Lecture Notes: Nanobody Variants Against the Endoribonuclease YbeY

The target is YbeY, a bacterial endoribonuclease.

Target sequence: MVRKIAKETLNALGSPDGELSICLVNDREITELNQKYLHRSHPTDVLAFSMREGAFSEINPQLLGDVVISVETAKRQAEEKGHSLAEEVCILLIHGILHLFGYNHETPTSDAKTMRKKEKELFRLMREKLIFPKK

Starting nanobody, numbered sequentially from its first residue: EVQLVESGGGVVQPGGSLRLSCAASGSVFRISTLAWYRQAPGKQRELVALITILGRILSADSVKGRFTISRVNAKDTVYLQMNSLRPEDTALYYCYMLVNVNNQLDDYWGQGTLVTVSS

Modelled complex:
Amino acid sequence: MVRKIAKETLNALGSPDGELSICLVNDREITELNQKYLHRSHPTDVLAFSMREGAFSEINPQLLGDVVISVETAKRQAEEKGHSLAEEVCILLIHGILHLFGYNHETPTSDAKTMRKKEKELFRLMREKLIFPKK
Amino acid sequence: EVQLVESGGGVVQPGGSLRLSCAASGSVFRISTLAWYRQAPGKQRELVALITILGRILSADSVKGRFTISRVNAKDTVYLQMNSLRPEDTALYYCYMLVNVNNQLDDYWGQGTLVTVSS
């Protein structure tokens, strides 16, 4: 399922040959990464490690980067929002992939609004194309 | 402050082996993609190999099967094992570290370590 979501998301973004790695981890693992880099002590839901910038961008534009998702945080968010776990993982994966493409939600409000709009569009598309398990 | 210190370069005969090391400081190693680049005299700097945070490896075609990149997070160190060395591998080898998390980019280059392959 995660592989299908990633493939369809890349297709919708015009990069069907894009390469990325996805890792599902627990809260402890993602907190360690987030705390050391972002100086935050709380679990986060997703981290994206882009390779589309810096020296690597000149060598292989298809190599997008890595996405790390906390399954434990995804479960809690799914329950809070009334989503299945599969739907929440899809939302988080779309979010991470958009970061790999340079979308940013932590800067001026207009950039964050653009990213949210794209997330909703892609999630709607994924629901239309994919059958999510109820659990 | 992040610093990259390469070591392991030297003079070796064709067919020989060397292992390059790059030690990082500044506690961001685990969230970085690491690479080795090289630059021969009169040539452009080129990627030799990279290894992502999740362990995905990409190597230049000219070194596939001969060079192996690896990383040991506990030591904050990335390695390049170079086997079956050829005179055309002679170059200054650079360590490169990319930290680009949720669109916040920092990158770092080492000073380089010289590899000379000659009889």

The structures and the effects of each change on binding were all computed by prediction; none of them was measured in the lab.

1. The first variant carried the swap D106Y, late in the nanobody's CDR3 loop. It ranked lower than the template, meaning the best design so far, which here was the starting nanobody. Asp106 had no steady contact with the target in the template, and the model did not settle on a placement for the new tyrosine. The contacts therefore do not explain the drop. A bulky aromatic ring in place of a small charged side chain may simply have fitted poorly, but that is only an inference. The template stayed as it was.

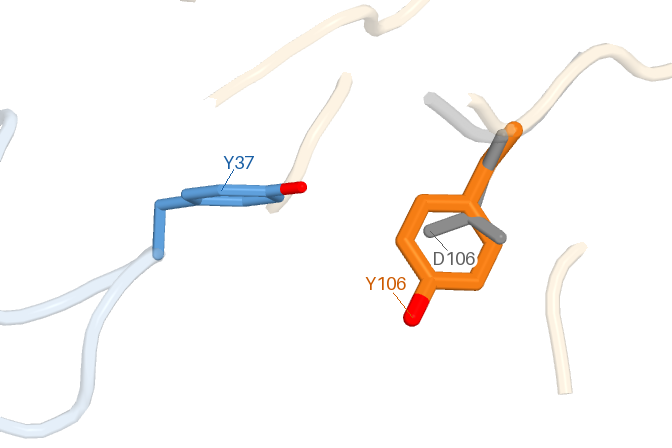
D106Y laid onto the earlier design's pose, with the old side chain in gray, the new one in orange and the target's Tyr37 in blue. Throughout, dashed lines are the polar contacts of just the one model drawn; the description keeps to bonds found in a majority of the models.

2. Next came Q104R, also in CDR3. This variant ranked higher and became the new template. Gln104 had only grazed the target's Tyr37 and Glu106. In the model, the arginine side chain formed a hydrogen bond to the backbone of Tyr37, which lies at the end of a target helix. The longer, positively charged side chain probably helped by reaching a polar partner that glutamine had not engaged. One contact disappeared elsewhere, between the nanobody's Leu50 and the target's Leu63, without cancelling the predicted gain.

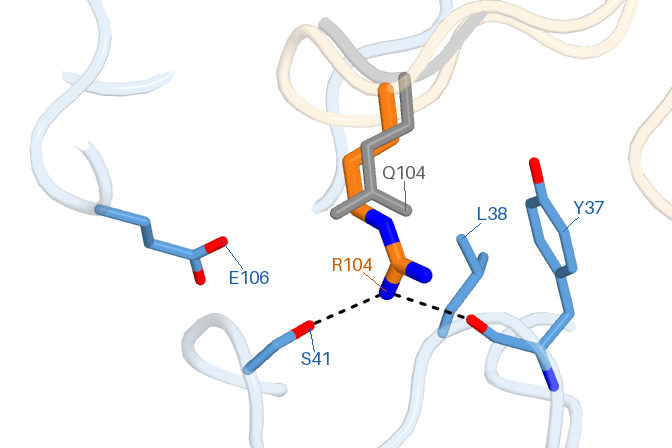
Q104R, with the target's Tyr37, Leu38, Ser41 and Glu106.

3. The third variant combined two CDR3 swaps, Y96S and D107N. The pair was predicted to destabilize the complex strongly, and the template was kept. Tyr96 had packed against the target's Ala55 and Phe56, and its side chain had hydrogen-bonded to the backbone of Ala55. Asp107 had only brushed Gly54 and Ala55. Neither new side chain was placed with confidence. Serine has no aromatic ring to offer Phe56, which is a plausible reason for the loss, though this pair alone cannot say which swap was responsible.

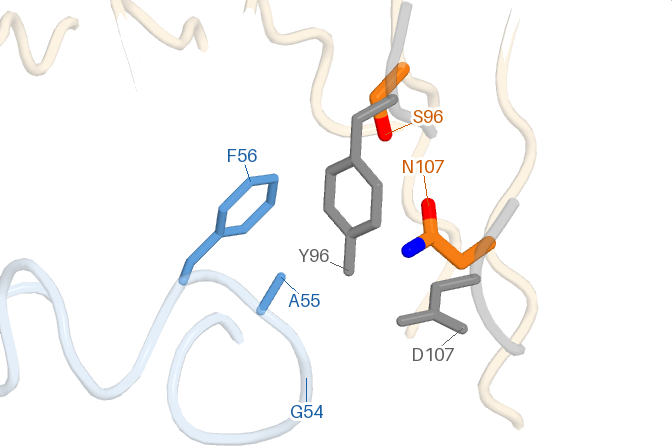
Y96S and D107N, with the target's Gly54, Ala55 and Phe56.

4. L105K replaced a greasy CDR3 side chain with a long, positively charged one. The calculation disfavored it, so the template did not change. Leu105 had packed against the target's Glu53, and Lys105 still did. Opposite charges might be expected to help here, yet the model showed no salt bridge. Neighboring Arg104 even gained contacts, with a hydrogen bond from its backbone to the target's Tyr37 and packing on Leu38. The listed contacts give no clear reason for the lower rank.

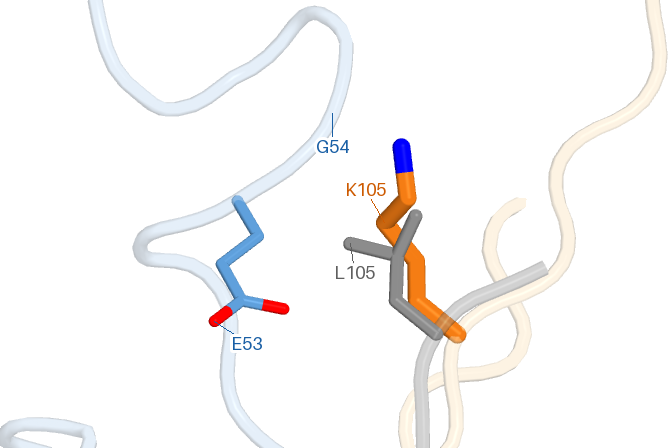
L105K, with the target's Glu53 and Gly54.

5. L98Y and D107L were tried together, both in CDR3. The double variant ranked lower than the template and was not carried forward. Leu98 had packed on Phe56, a helix residue of the target, while Asp107 had made only slight contact with Gly54 and Ala55. The positions of both new side chains remained uncertain. The larger, more polar tyrosine may have suited the space beside Phe56 less well than leucine, but the effect of D107L cannot be separated from it.

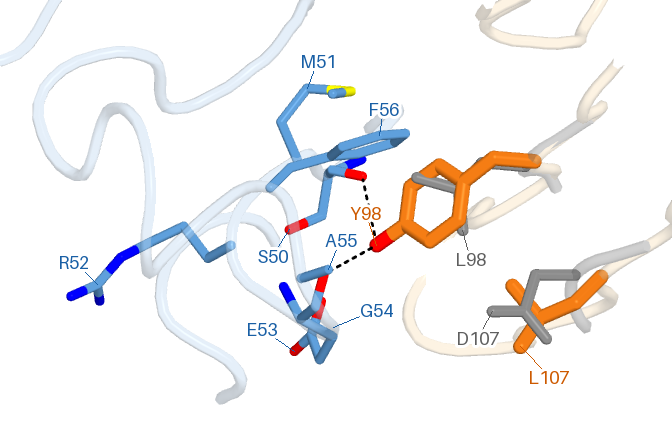
L98Y and D107L, with the target's Ser50, Met51, Arg52, Glu53, Gly54, Ala55 and Phe56.

6. The sixth variant paired I31G in CDR1 with T52S in CDR2. It was predicted to be highly damaging, and the template stood. Ile31 had packed against the target's Leu33, Tyr37 and Phe49, a largely hydrophobic patch, and Thr52 had packed on Met51. Neither replacement was confidently placed. Glycine has no side chain with which to fill the space beside that patch, so its loss of packing is a reasonable suspect, but the two swaps were not separated here.

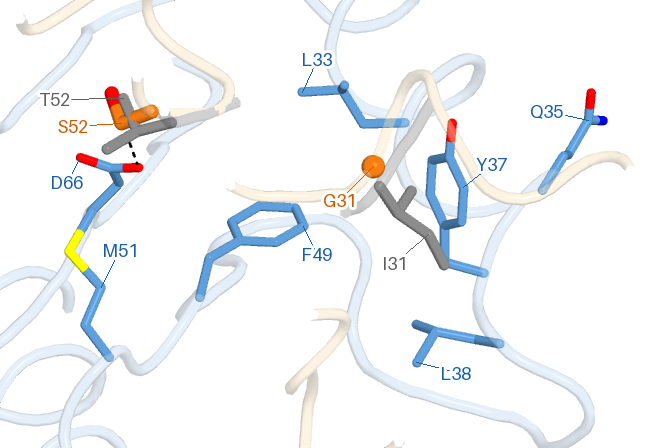
I31G and T52S, with the target's Leu33, Gln35, Tyr37, Leu38, Phe49, Met51 and Asp66.

7. In this variant, N102L was joined by D107I, again in CDR3. The complex was predicted to be far less stable, and the template remained in place. Asn102 had been well connected: its side chain hydrogen-bonded to the target's His42 and to the backbone of Ala48, it packed on His42 and His99, and its own backbone paired with that of Ala48. Asp107 had only slight contacts. The model was unsure of both new side chains. Leucine's side chain cannot form hydrogen bonds, which probably mattered, although D107I may have contributed.

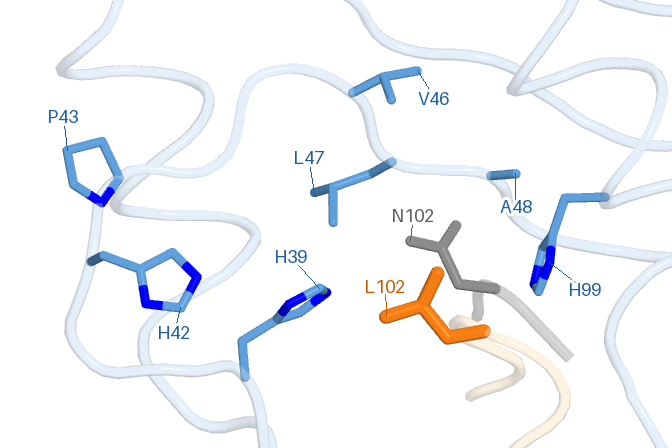
N102L, with the target's His39, His42, Pro43, Val46, Leu47, Ala48 and His99.

8. S27Q changed a polar residue at the start of CDR1 to a longer polar one. It was predicted to be tolerated, ranking level with the template, which was not replaced. Ser27 had no steady contact with the target, and Gln27 came only marginally close to Tyr37. Elsewhere, the nanobody's Asn103 gained a hydrogen bond to the target's Asn104. A swap at the rim that adds so little contact would be expected to have little effect.

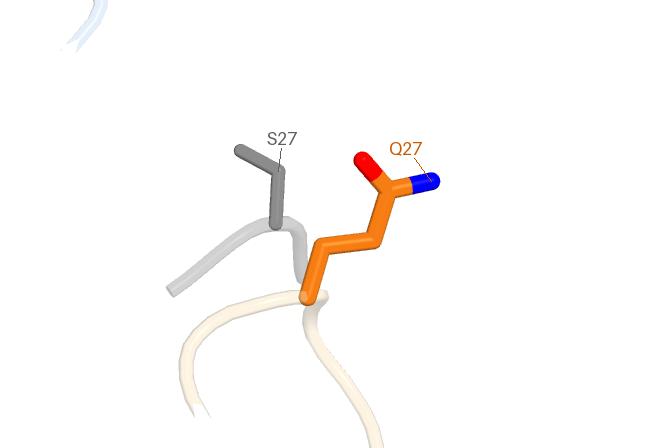
S27Q, with no target residue close enough to be drawn.

9. I53V in CDR2 and N103R in CDR3 were made together. The calculation saw no real difference, so the template was retained. Val53 kept the packing on the target's Phe49, and its backbone gained a hydrogen bond to Asp66. At position 103, the asparagine's side-chain hydrogen bonds to His99 and to that residue's backbone gave way to a salt bridge between Arg103 and Glu106. The backbone pairing of Asn102 with Ala48 was also lost. Gains and losses may have offset one another.

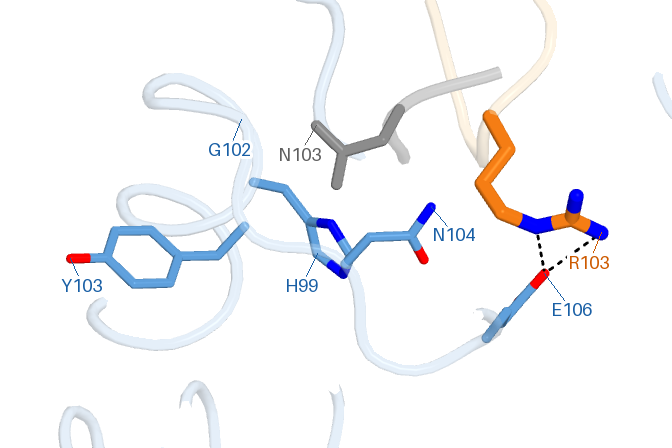
N103R, with the target's His99, Gly102, Tyr103, Asn104 and Glu106.

10. V99F placed a large aromatic side chain in CDR3. It ranked about equal to the template and was not adopted. Val99 had only skimmed the target's Tyr37, whereas Phe99 packed on Leu38. Nearby, the nanobody's Arg30 gained packing on Tyr37, while Ile31 lost its contact with Leu33. The extra hydrophobic surface found a partner, but the benefit was perhaps offset by the rearrangement in CDR1.

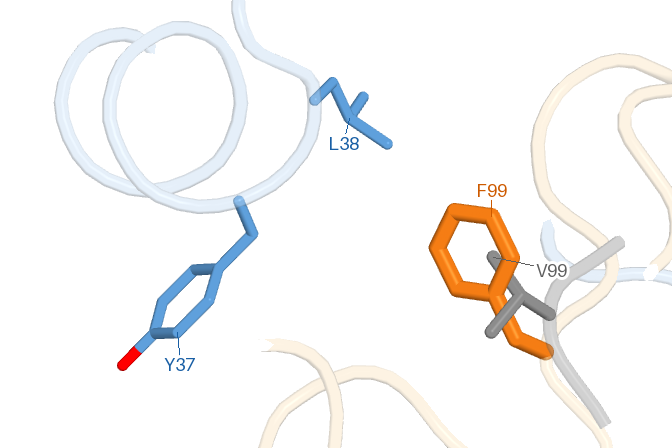
V99F, with the target's Tyr37 and Leu38.

11. T52S and I53V, neighbors in CDR2, formed the next pair. Together they were predicted to stabilize the complex, and both were carried into a new template. Ser52 kept the packing on the target's Met51 and added a hydrogen bond to Asp66. Val53 still packed on Phe49, and its backbone also hydrogen-bonded to Asp66. The likely advantage was better use of this charged strand residue by polar groups. The credit belongs to the pair. T52S had appeared earlier beside I31G in a variant that ranked far lower; its success here makes I31G the likelier cause of that loss.

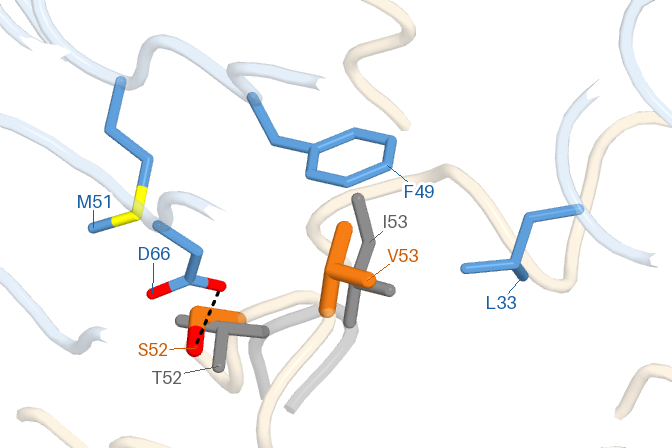
T52S and I53V, with the target's Leu33, Phe49, Met51 and Asp66.

12. I31M and T33A altered two CDR1 positions at once. The calculation favored the double variant, which became the template. Met31 held on to all three of isoleucine's partners, Leu33, Tyr37 and Phe49, and Ala33 kept threonine's contacts with Met51 and Phe56. The nanobody's Leu50 regained packing on Met51, while its Arg30 and Tyr37 lost contacts with the target's Leu33 and Phe56 respectively. Removing threonine's polar hydroxyl beside hydrophobic neighbors may have helped, but the individual contributions were not isolated.

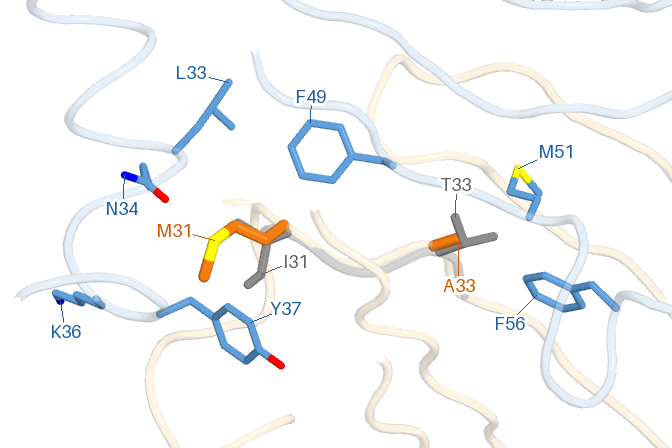
I31M and T33A, with the target's Leu33, Asn34, Lys36, Tyr37, Phe49, Met51 and Phe56.

13. N103W and L105S came as a pair in CDR3. This variant ranked lower, leaving the template unchanged. Trp103 gave up asparagine's hydrogen bonds to His99 and packed on His99, His105 and Glu106 instead. Ser105 still touched Glu53. The notable losses were at the nanobody's Asn100, which no longer paired with the backbone of Ser50, packed on it or hydrogen-bonded to Glu53. The bulky tryptophan may have disturbed the loop, though L105S could equally have played a part.

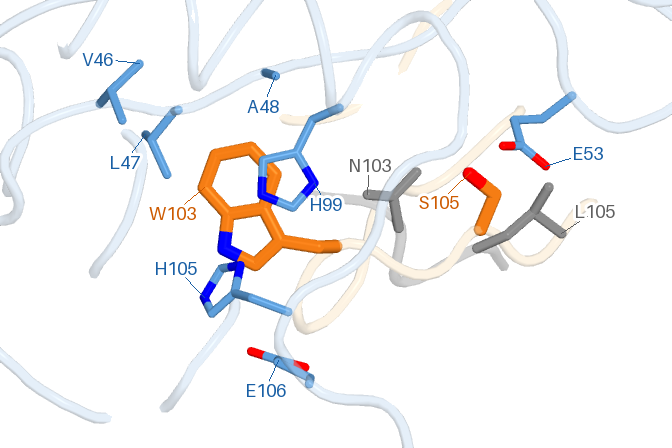
N103W and L105S, with the target's Val46, Leu47, Ala48, Glu53, His99, His105 and Glu106.

14. V101M lengthened a hydrophobic side chain near the middle of CDR3. Its rank was essentially unchanged, and the template was kept. Val101 had packed on the target's Tyr37 and Phe49; Met101 kept both and added Leu38 and Leu47. More contact did not bring a better prediction. One possible reason is that the shorter valine already filled the important part of this hydrophobic site.

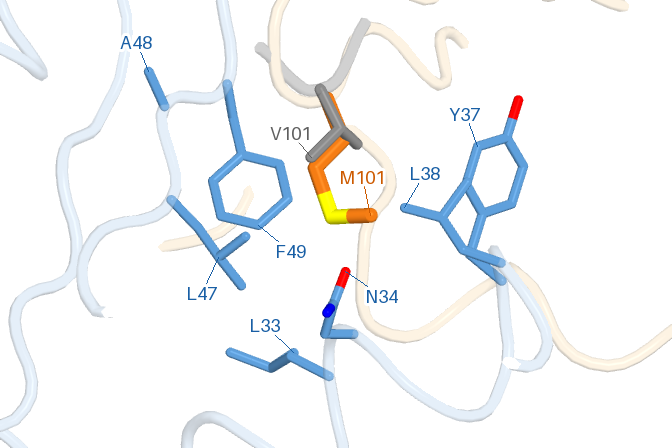
V101M, with the target's Leu33, Asn34, Tyr37, Leu38, Leu47, Ala48 and Phe49.

15. N103G removed the side chain at position 103 altogether. The swap was predicted to be neutral, and the template was not updated. Asn103 had hydrogen-bonded to His99 and its backbone and packed on Gly102 and Asn104; Gly103 made only slight contact with His99. The nanobody's Val101 gained packing on Leu38. Those polar contacts at the edge of the site were apparently worth little in the calculation, so losing them is unlikely to explain the earlier result with N103W and L105S.

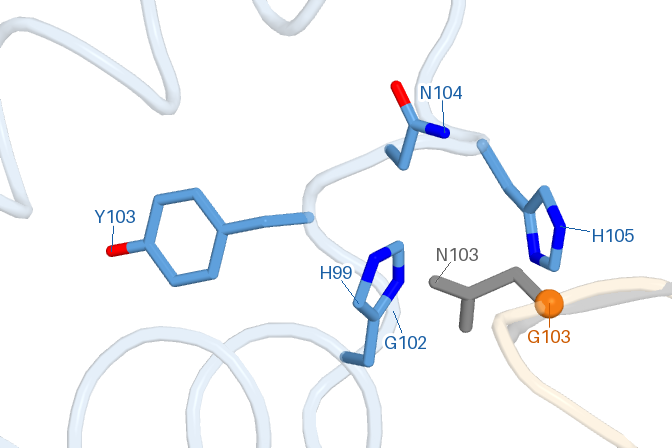
N103G, with the target's His99, Gly102, Tyr103, Asn104 and His105.

16. L50Y and R56I were introduced together in CDR2. The pair was strongly disfavored by the calculation, and the template survived. Tyr50 kept leucine's three partners, Met51, Phe56 and Leu63. Arg56 had formed a salt bridge with the target's Glu19 and hydrogen bonds to Ser21 and the backbone of Leu20, whereas Ile56 only packed on Ser21. An uncharged side chain cannot replace that salt bridge, so R56I is the likelier culprit, but L50Y was not tested alone.

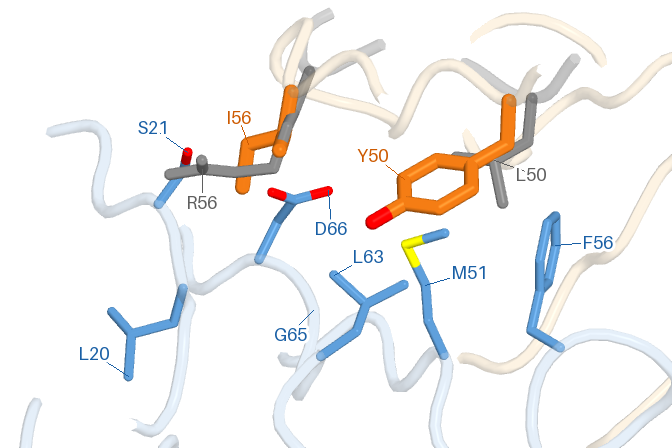
L50Y and R56I, with the target's Leu20, Ser21, Met51, Phe56, Leu63, Gly65 and Asp66.

17. Y96S was made as a single swap in CDR3. It was predicted to be severely damaging, so the template held. Tyr96 had packed on Ala55 and Phe56 and hydrogen-bonded to the backbone of Ala55; Ser96 made only faint contact with either residue. New packing by the nanobody's Leu50, Arg56 and Leu58 did not compensate. The small serine probably could not replace the tyrosine's aromatic surface. This result also shows that Y96S is enough to account for the large loss seen when it was paired with D107N.

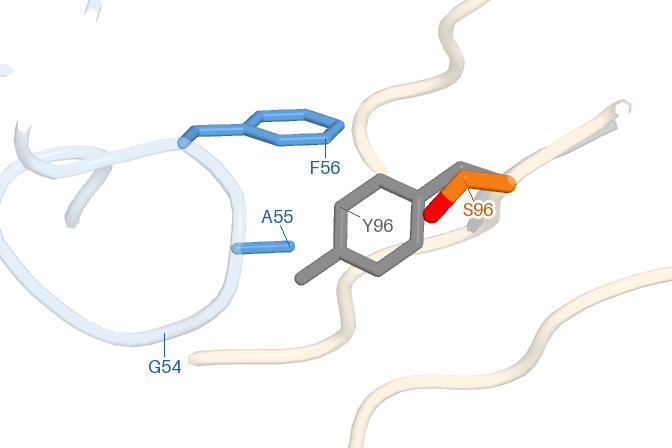
Y96S, with the target's Gly54, Ala55 and Phe56.

The best design overall was therefore the template set by variant 12, carrying Q104R, T52S, I53V, I31M and T33A. It ranked far higher than the starting nanobody, although its modelled interface is only moderately certain.

Final design: EVQLVESGGGVVQPGGSLRLSCAASGSVFRMSALAWYRQAPGKQRELVALISVLGRILSADSVKGRFTISRVNAKDTVYLQMNSLRPEDTALYYCYMLVNVNNRLDDYWGQGTLVTVSS

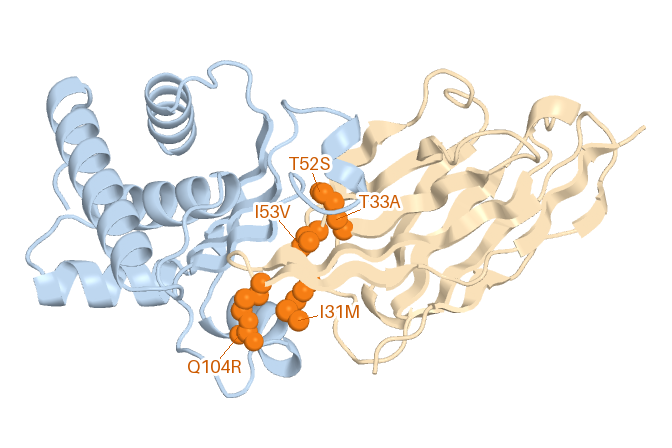
The whole final complex, with the target in pale blue, the binder in pale orange and the side chains that differ from the start shown as orange spheres.

What does this target want from a binder? The predictions most clearly favor an aromatic side chain at nanobody position 96, where tyrosine meets the target's Ala55 and Phe56; serine was strongly disfavored both alone and in a pair. Position 104 favored a long, positively charged arginine near the target's Tyr37. Position 56 probably needs arginine for Glu19, although its replacement was tested only alongside L50Y.

In CDR1, position 31 appears to want a sizeable hydrophobic side chain against Leu33, Tyr37 and Phe49, and position 33 accepted a small one beside Met51 and Phe56. In CDR2, serine at 52 and valine at 53 worked well together near Met51, Phe49 and Asp66. These lessons rest on paired swaps, so the share of each residue remains open. Asn102 is probably worth keeping for its hydrogen bonds to Ala48, with the same caution.

Some positions were forgiving. Position 103 accepted glycine alone and arginine beside I53V, while 27, 99 and 101 tolerated larger side chains without gain. The predictions advise against tyrosine at 106 and lysine at 105, and suggest caution with tyrosine at 98. Position 107 was changed only in pairs that ranked lower, so its own role is unresolved. The broader lesson is to protect the aromatic, hydrophobic and charged anchors first, and not to assume that more contacts mean stronger predicted binding.